# Side-chain replacements in a nanobody against a Klebsiella LysR family regulator

The target was a LysR family transcriptional regulator from Klebsiella, possibly a single domain of it. Every structure and binding effect described here was predicted by computation, not measured.

Target sequence: MELRQCRYFISVAKLGSISQAALELHIAQPALTRQMQKLEEDLRVTLFNRTGRGVQLTDAGSQFLVDAEILINNVTT

Starting nanobody: EVQLVESGGGLVQPGGSLRLSCTTSTSIFSDLDMGWYRQAPGKQRELVASILVDDDADYADSMKGRFTISRDNARNTVFLEMNNLTTEDTAVYYCNAVDILGPYGIEAYWGQGTQVTVSS

In silico complex, binder last:
Amino acid sequence: MELRQCRYFISVAKLGSISQAALELHIAQPALTRQMQKLEEDLRVTLFNRTGRGVQLTDAGSQFLVDAEILINNVTT
Amino acid sequence: EVQLVESGGGLVQPGGSLRLSCTTSTSIFSDLDMGWYRQAPGKQRELVASILVDDDADYADSMKGRFTISRDNARNTVFLEMNNLTTEDTAVYYCNAVDILGPYGIEAYWGQGTQVTVSS
């Protein structure tokens, strides 16, 4: 797990949209999708529901958002 | 502060090729996500290609198979190789760098642009 992946995840989670997050991050949407899949593989958990109705966090995803924001804040402040 | 300098633009005939370069002197180049955008007259700026720090590269659908993005961290340079150009590729091409771990969150930097004109 890399700190960069936490920042990508926070953007996706807060915007509720991979496509909007990709625009904000200035990267291609398929690249962001792959980074989120790699993060889930590295953590061995599912962070996003696979409903196809936009981006929704699982319970694990909601807990990870709290942890990711704390981690980013501690490292960048 | 990241300053980006594009080069390699110019006039080319349809079917031709160009290689764009974007160079910076920043010591953090290897920590930046890089990309190329373009803006044709009267159109919005659009993503052409992106390449992340781990060399994960992607392209807009219309450029796929014709354009190649690459980076050389030793020379602080990102490239865009453009082949089989058409008049629809005429635009100003902008280099972009993103520091996603900057002290104020996500920081994006843009070059001045280099003109690519495809005309017979």
């Amino acid at each position: 797990m890399e700190l960069r992946q936490c920042r990508y995840f926070i953007s996706v989670a807060k915007l509720g949209s991979i496509s909007q997050a990709a625009l904000e991050l200035h990267i291609a949407q398929p690249a962001l999708t792959r980074q989120m899949q790699k993060l889930e593989e590295d953590l061995r958990v599912t962070l996003f529901n696979r409903t196809g109705r936009g981006v929704q966090l699982t319970d694990a995803g909601s807990q990870f958002l709290v942890d990711a924001e704390i981690l980013i804040n501690n490292v960048t402040t | 502060e990241v300053q980006l300098v594009e080069s390699g633009g110019g006039l080319v005939q349809p079917g031709g090729s160009l290689r764009l370069s974007c160079t910076t002197s920043t010591s953090i180049f290897s920590d930046l996500d890089m990309g190329w955008y373009r803006q044709a007259p009267g159109k919005q700026r659009e993503l052409v290609a992106s390449i992340l720090v781990d060399d994960d590269a992607d392209y807009a659908d219309s450029m796929k198979g014709r354009f190649t993005i690459s980076r050389d961290n030793a020379r602080n340079t990102v490239f865009l190789e453009m082949n089989n150009l058409t008049t629809e590729d005429t635009a100003v091409y902008y280099c972009n760098a993103v520091d996603i771990l900057g002290p104020y969150g996500i920081e994006a930097y843009w070059g001045q642009g280099t003109q690519v004109t495809v005309s017979s």

Numbering is sequential along each chain, not by an antibody scheme.

In the starting model, the binder's CDR3 lay against the target's helices: Ile100, Leu101 and Ile106 covered target Leu3, Arg4, Arg7, Tyr8 and Leu25, while Val98 met target His26 in the adjoining loop. In CDR1, Asp31 and Asp33 held target Arg4, and Asp33 also hydrogen-bonded to target Tyr8. Framework Leu47 and CDR2 residues Ser50 and Leu52 met the target loop at Ile27 and Ala28. The CDR2 aspartates 54, 56 and 58 faced target Arg34 and Gln35.

1. The first design had leucine in place of Ile100 and phenylalanine in place of Gly105. Ile100 had rested against target Arg4, Arg7 and Tyr8, while Gly105 had only grazed Arg7. Computed binding went down. Phe105 reached target Arg7 and Ile10, but Leu100 lost Arg4, as did the backbone of binder Asp31. The looser hold on that arginine may have outweighed the new packing.

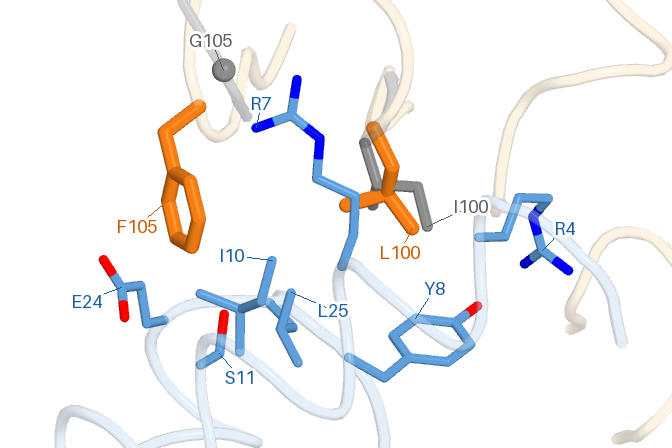
Leucine in place of Ile100 and phenylalanine in place of Gly105, with old side chains gray, new ones orange, and target residues including Arg4, Arg7 and Ile10 blue. Only one of the repeated predictions is pictured each time, with dashes for its possible hydrogen bonds; the text follows the consensus of the predictions, so the two can differ.

2. Valine was put in place of Ser50, which had hydrogen-bonded to the backbone of target Ala28, and glutamate in place of Leu52, which had lain against target Ile27 and Gln35. Computed binding went down sharply, and no reliable pose emerged. A charge beside nonpolar Ile27 was a plausible cause, as was the missing hydroxyl.

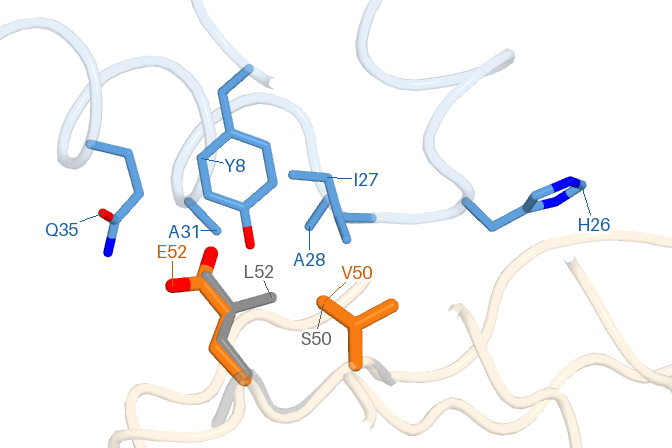
Valine in place of Ser50 and glutamate in place of Leu52, laid onto the earlier pose beside target Ile27, Ala28 and Gln35.

3. Next came leucine in place of Ser50, the partner of target Ala28, and glutamine in place of Ile100, which had touched target Arg4, Arg7 and Tyr8. The pair sent computed binding down. Gln100 bonded to the backbone of target Leu25 but lost Arg4. Leu50 traded its position's hydrogen bond for packing on target Ile27 and Ala28, and binder Leu47 lost Ala28, which suggested crowding at the loop.

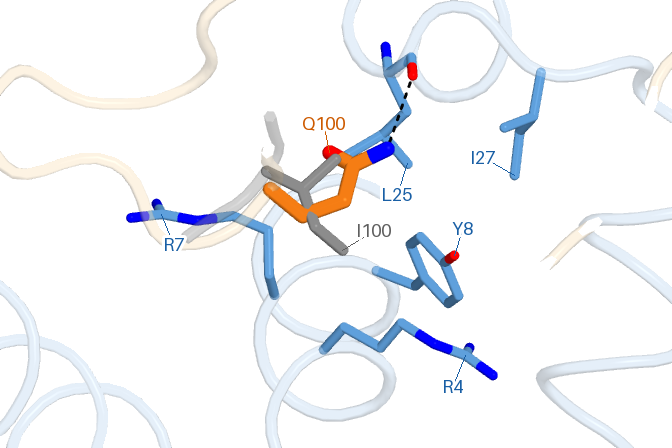
Glutamine in place of Ile100, near target Arg4, Arg7, Tyr8 and Leu25.

4. Methionine alone was tried in place of Ile100, amid target Arg4, Arg7 and Tyr8. Computed binding went down. Met100 kept those contacts and added target Leu25, but binder Asp33 and Leu101 let go of target Arg4. The longer nonpolar chain may have disturbed its neighbours.

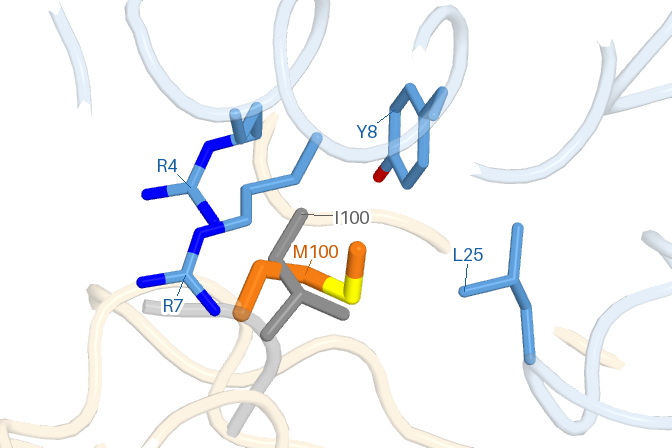
Methionine in place of Ile100, among target Arg4, Arg7, Tyr8 and Leu25.

5. Threonine stood in place of both Ser50, which had bonded to target Ala28, and Ile100, which had met target Arg4, Arg7 and Tyr8. Computed binding held about level, and the starting sequence remained the working design. Thr50 touched target Ile27 and Thr100 kept only Arg7. Target Arg4 lost binder Asp31, Asp33 and Leu101 but gained a salt bridge from Asp54, perhaps in compensation.

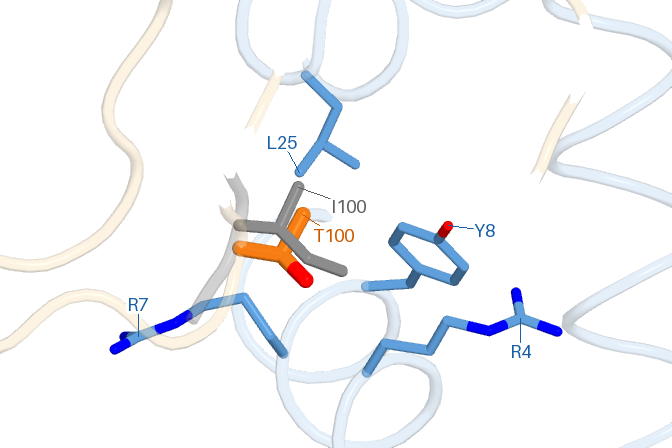
Threonine in place of Ile100, with target Arg4, Arg7, Tyr8 and Leu25.

6. This design carried valine in place of Ile100, against target Arg4, Arg7 and Tyr8, and serine in place of Gly102, which had made no lasting contact. Computed binding went up, and this became the working design. Val100 preserved the isoleucine's contacts, Ser102 brushed target Arg7 and Thr76, and binder Asp54 gained a salt bridge to target Lys38. That bridge had also appeared in poorer designs, so an easier fit or a steadier CDR3 seemed likelier reasons, though neither replacement was tested alone.

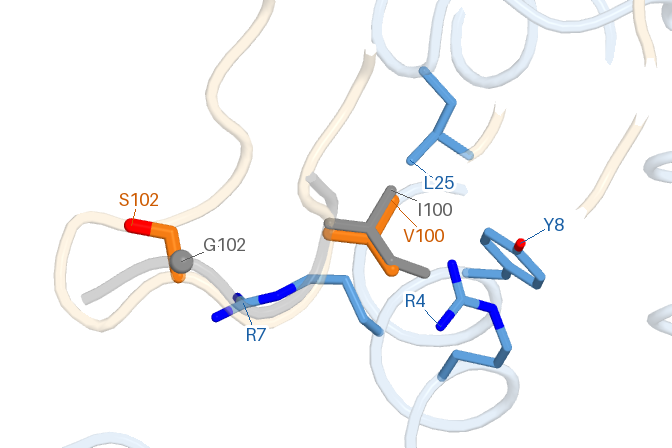
Valine in place of Ile100 and serine in place of Gly102, with target Arg4, Arg7 and Tyr8.

7. Leucine was put in place of Ile106, which in the working design had spanned target Arg7, Glu24 and Leu25. This brought computed binding down. Leu106 retained Glu24 and Leu25 but lost Arg7, suggesting that a branch close to the backbone suited this site better.

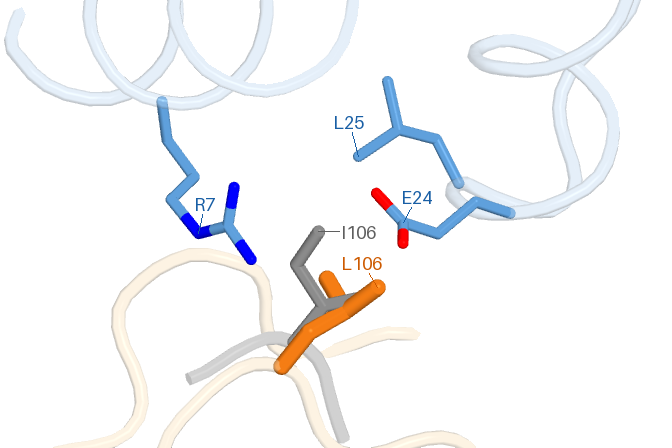
Leucine in place of Ile106, beside target Arg7, Glu24 and Leu25.

8. With glutamate in place of Asp54, the next design lengthened a side chain that had engaged target Gln35 and Lys38. Computed binding barely moved, and the replacement was not kept. Glu54 held the Lys38 salt bridge without the Gln35 hydrogen bond, so charge may have mattered more than exact reach.

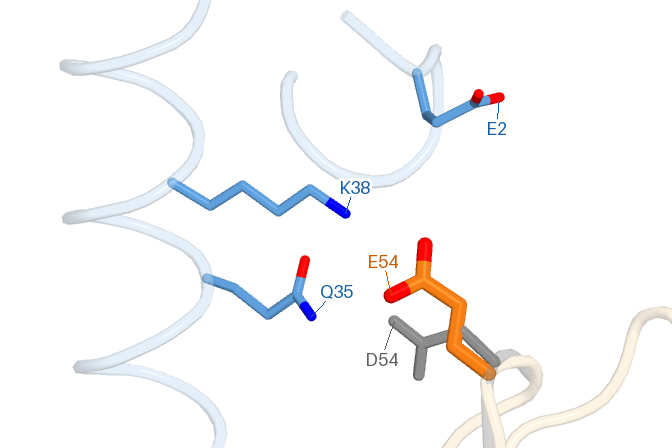
Glutamate in place of Asp54, near target Glu2, Gln35 and Lys38.

9. Aspartate in place of Leu52 came with valine in place of Ile106. The leucine had covered target Ile27 and Gln35, the isoleucine target Arg7, Glu24 and Leu25. Computed binding went far down. Asp52 scarcely reached Gln35, and Val106 lost Glu24. Binder Ser50 lost its hydrogen bond, while Asp54 left its partners and sat near the like charge of target Glu2. Removing the nonpolar support at 52 probably unsettled CDR2, although valine may have contributed.

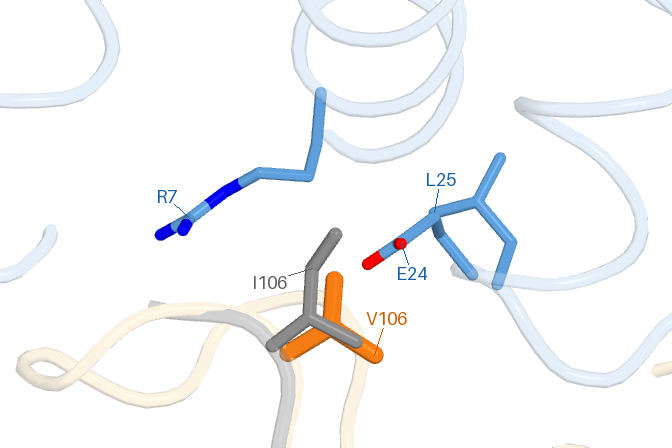
Valine in place of Ile106, with target Arg7, Glu24 and Leu25.

10. Glutamine was introduced in place of both Asp33, which had bonded to target Arg4 and Tyr8, and Val98, which had leaned on target His26. Computed binding went down steeply, and the binder could not be placed with confidence. The longer side chains may not have fitted, but their effects could not be separated.

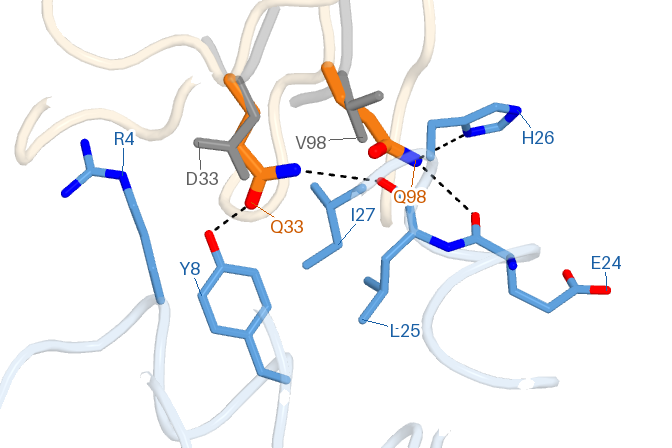
Glutamine in place of Asp33 and of Val98, with target Arg4, Tyr8 and His26.

11. Leucine was tried in place of Gly105, which had lightly touched target Arg7. Computed binding went down by a wide margin. Leu105 made the same faint contact, so the contacts did not explain the result. The loop may have needed a backbone shape that glycine adopts more easily.

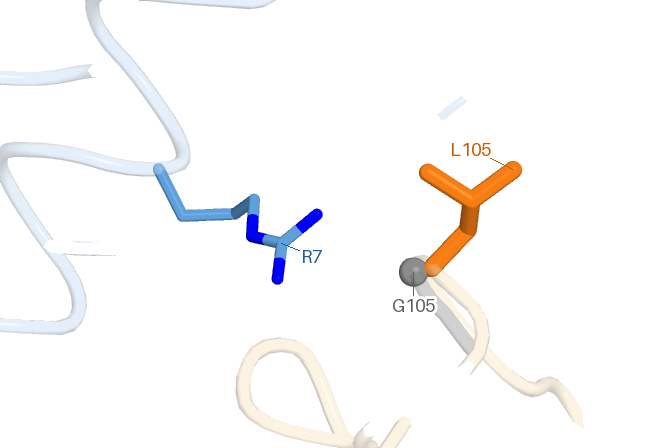
Leucine in place of Gly105, beside target Arg7.

12. The next design had valine in place of Ala57, which had grazed target Arg34, and glycine in place of Ala108, which had rested on target His26. Together they drove computed binding far down. The Val57 backbone bonded to Arg34, while Gly108 lost His26, which binder Asn96 took up. Binder Ser50 also lost its bond to target Ala28, hinting that the target loop was less well seated.

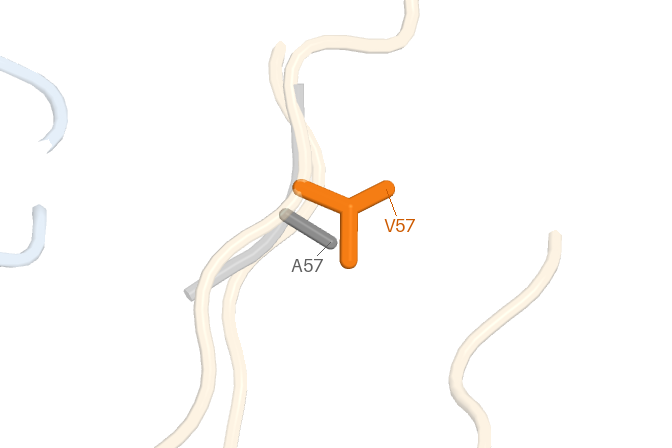
Valine in place of Ala57, with no target residue near enough to be drawn.

13. Alanine in place of Asp58 removed a side chain that had touched target Ala28 and Pro30 and formed a salt bridge with Arg34. Computed binding went up, and the working design took on the replacement. Ala58 sat against target Pro30 and Ala31, and binder Leu52 and Asp56 also reached that alanine. A methyl group probably suited this nonpolar patch better than a carboxylate, which is costly to strip of water.

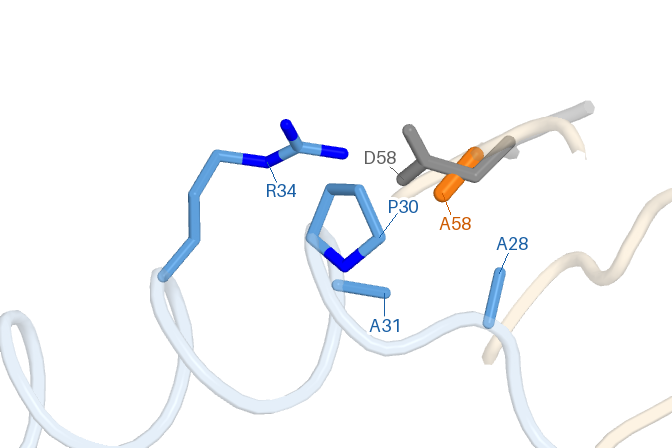
Alanine in place of Asp58, near target Ala28, Pro30, Ala31 and Arg34.

14. Isoleucine was put in place of Leu52, which by then touched target Tyr8, Ile27, Ala31 and Gln35. Computed binding went down. Ile52 kept only Gln35, and binder Asp54 lost its hydrogen bond to that residue. The site appeared to need leucine's shape as well as its nonpolar character.

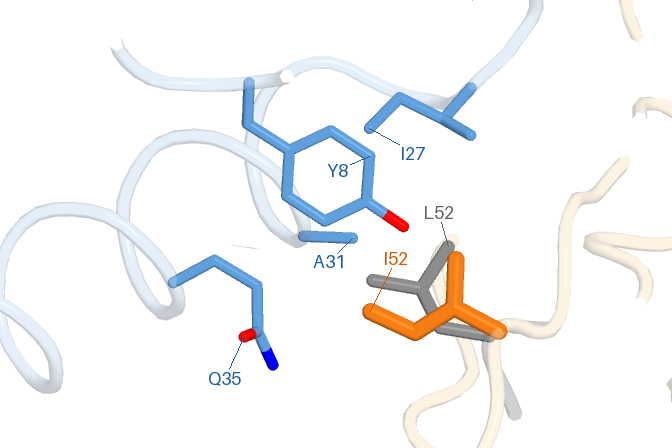
Isoleucine in place of Leu52, among target Tyr8, Ile27, Ala31 and Gln35.

15. Asparagine in place of Asp33 was paired with glutamine in place of Val100. Both old residues had contacted target Arg4 and Tyr8, and the valine's backbone had bonded to Arg7. Computed binding went up, making this the working design. Asn33 kept the Tyr8 hydrogen bond, and the Arg4 salt bridge passed to binder Asp31. Gln100 retained the valine's contacts and bonded to the backbone of target Leu25. Unlike in design 3, it did so while still touching Arg4, which may have helped, though the gain belonged to the pair.

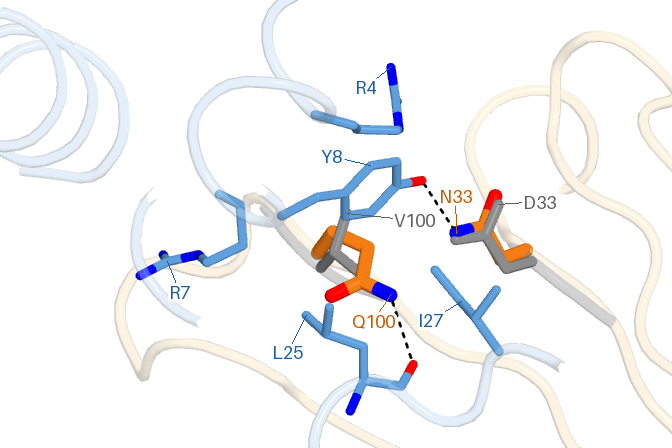
Asparagine in place of Asp33 and glutamine in place of Val100, with target Arg4, Tyr8 and Leu25.

16. Valine stood in place of Asp56, and tryptophan in place of Gln100. The aspartate had engaged target Ala31, Arg34 and Gln35, the glutamine target Arg4, Arg7, Tyr8 and Leu25. Computed binding went down heavily, leaving no trustworthy pose. Either the loss of polar bonds or the bulk of the indole ring could have been responsible.

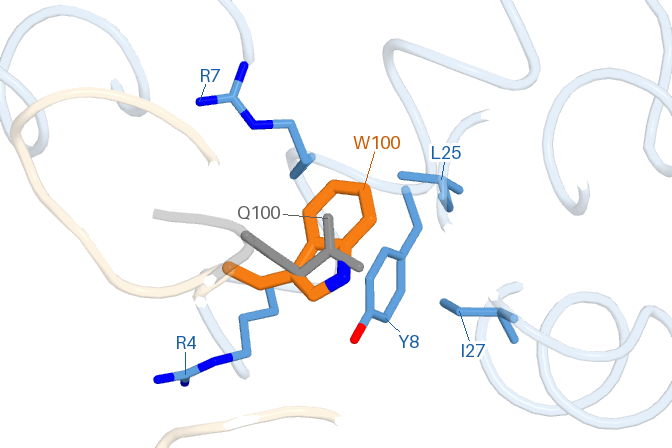
Tryptophan in place of Gln100, laid onto the earlier pose among target Arg4, Arg7, Tyr8 and Leu25.

17. This design had tyrosine in place of Pro103, which had skimmed target Thr76, and leucine in place of Ile106, which had covered target Arg7, Glu24 and Leu25. Computed binding went down. Tyr103 reached target Thr77, but Leu106 kept only Leu25. Given design 7, the leucine was a likely contributor.

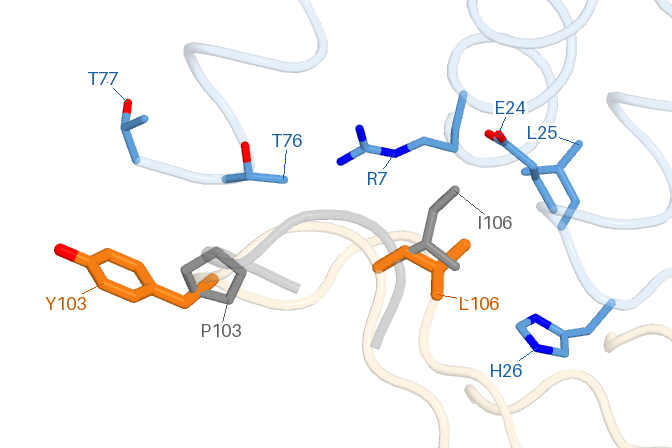
Tyrosine in place of Pro103 and leucine in place of Ile106, with target Arg7, Leu25 and Thr77.

18. Tryptophan in place of Asp31 accompanied threonine in place of Ile106. The aspartate had formed a salt bridge with target Arg4, and the isoleucine had met target Arg7, Glu24 and Leu25. Computed binding was essentially unchanged, and neither replacement was kept. Trp31 lay against Arg4 and preserved the backbone hydrogen bond, while Thr106 touched only Leu25. A gain at one site may have offset a loss at the other.

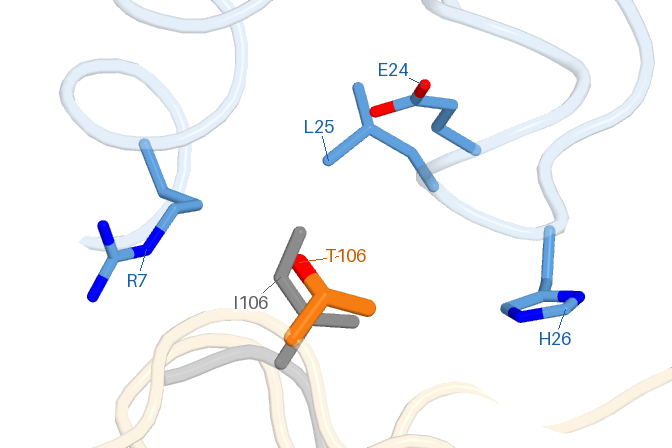
Threonine in place of Ile106, near target Arg7, Glu24 and Leu25.

19. Isoleucine was put in place of Leu52, then against target Ile27 and Gln35, and tryptophan in place of Tyr59, which had just reached target Ala28 and Pro30. Computed binding went down markedly. Ile52 kept the leucine's partners and Trp59 packed against Ala28 and Pro30, but binder Ser50 lost the target loop and Asp54 lost target Gln35 and approached Glu2. The larger ring may have shifted CDR2, compounding a replacement already unfavorable alone.

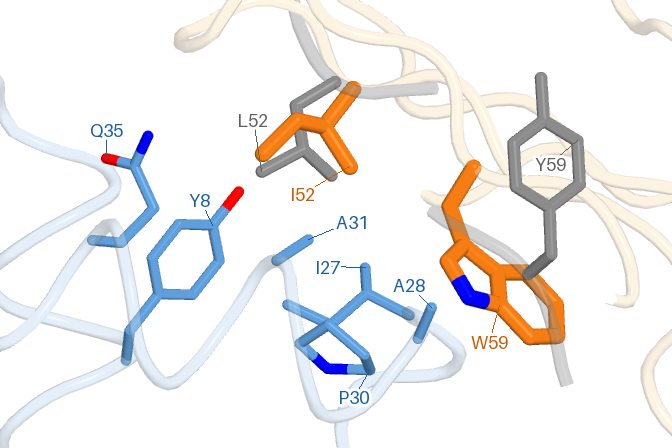
Isoleucine in place of Leu52 and tryptophan in place of Tyr59, with target Ile27, Ala28, Pro30 and Gln35.

Design 15 was the best overall, carrying Asn33, Ala58, Gln100 and Ser102. Its computed binding was far above that of the start, and its interface was predicted with confidence.

Final sequence: EVQLVESGGGLVQPGGSLRLSCTTSTSIFSDLNMGWYRQAPGKQRELVASILVDDDAAYADSMKGRFTISRDNARNTVFLEMNNLTTEDTAVYYCNAVDQLSPYGIEAYWGQGTQVTVSS

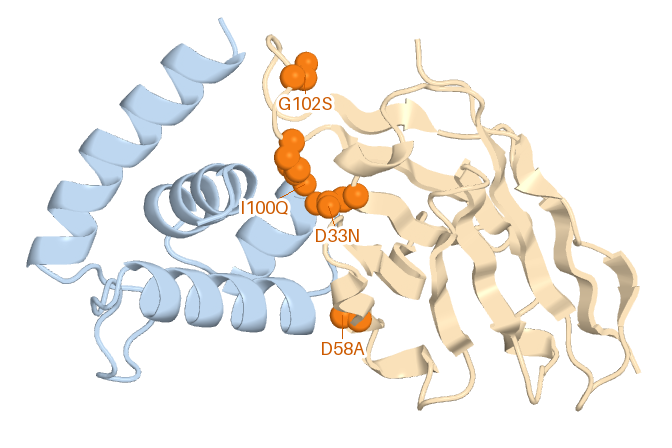
The final complex, with the target pale blue, the binder pale orange and the side chains that differ from the start as orange spheres.

The predictions favored a binder that held the target's His26 to Ala28 loop and the helices on either side. Around target Arg4, Arg7 and Tyr8, they favored a moderately sized residue at binder position 100, best of all glutamine, paired with Asn33 and reaching the backbone of target Leu25. Binder Asp31 supplied the charge for Arg4, with Val53 and Leu101 packing against that arginine, and isoleucine was preferred to leucine at 106.

At the target loop, the favored binder residues were Ser50 for a backbone hydrogen bond, Leu52 against target Ile27, and compact Val98 and Ala108 against target His26. Farther along, the predictions favored alanine at 58, facing target Pro30 and Ala31, with acidic side chains at 54 and 56 for target Lys38 and Arg34.

The replacements to avoid, by these predictions, were isoleucine at 52, methionine at 100 and leucine at 105 or 106. Acids at 52 and tryptophan at 59 or 100 also fared poorly, though only in paired replacements. New contacts seldom raised computed binding when they came at the expense of the hold on target Arg4 or the Ala28 backbone.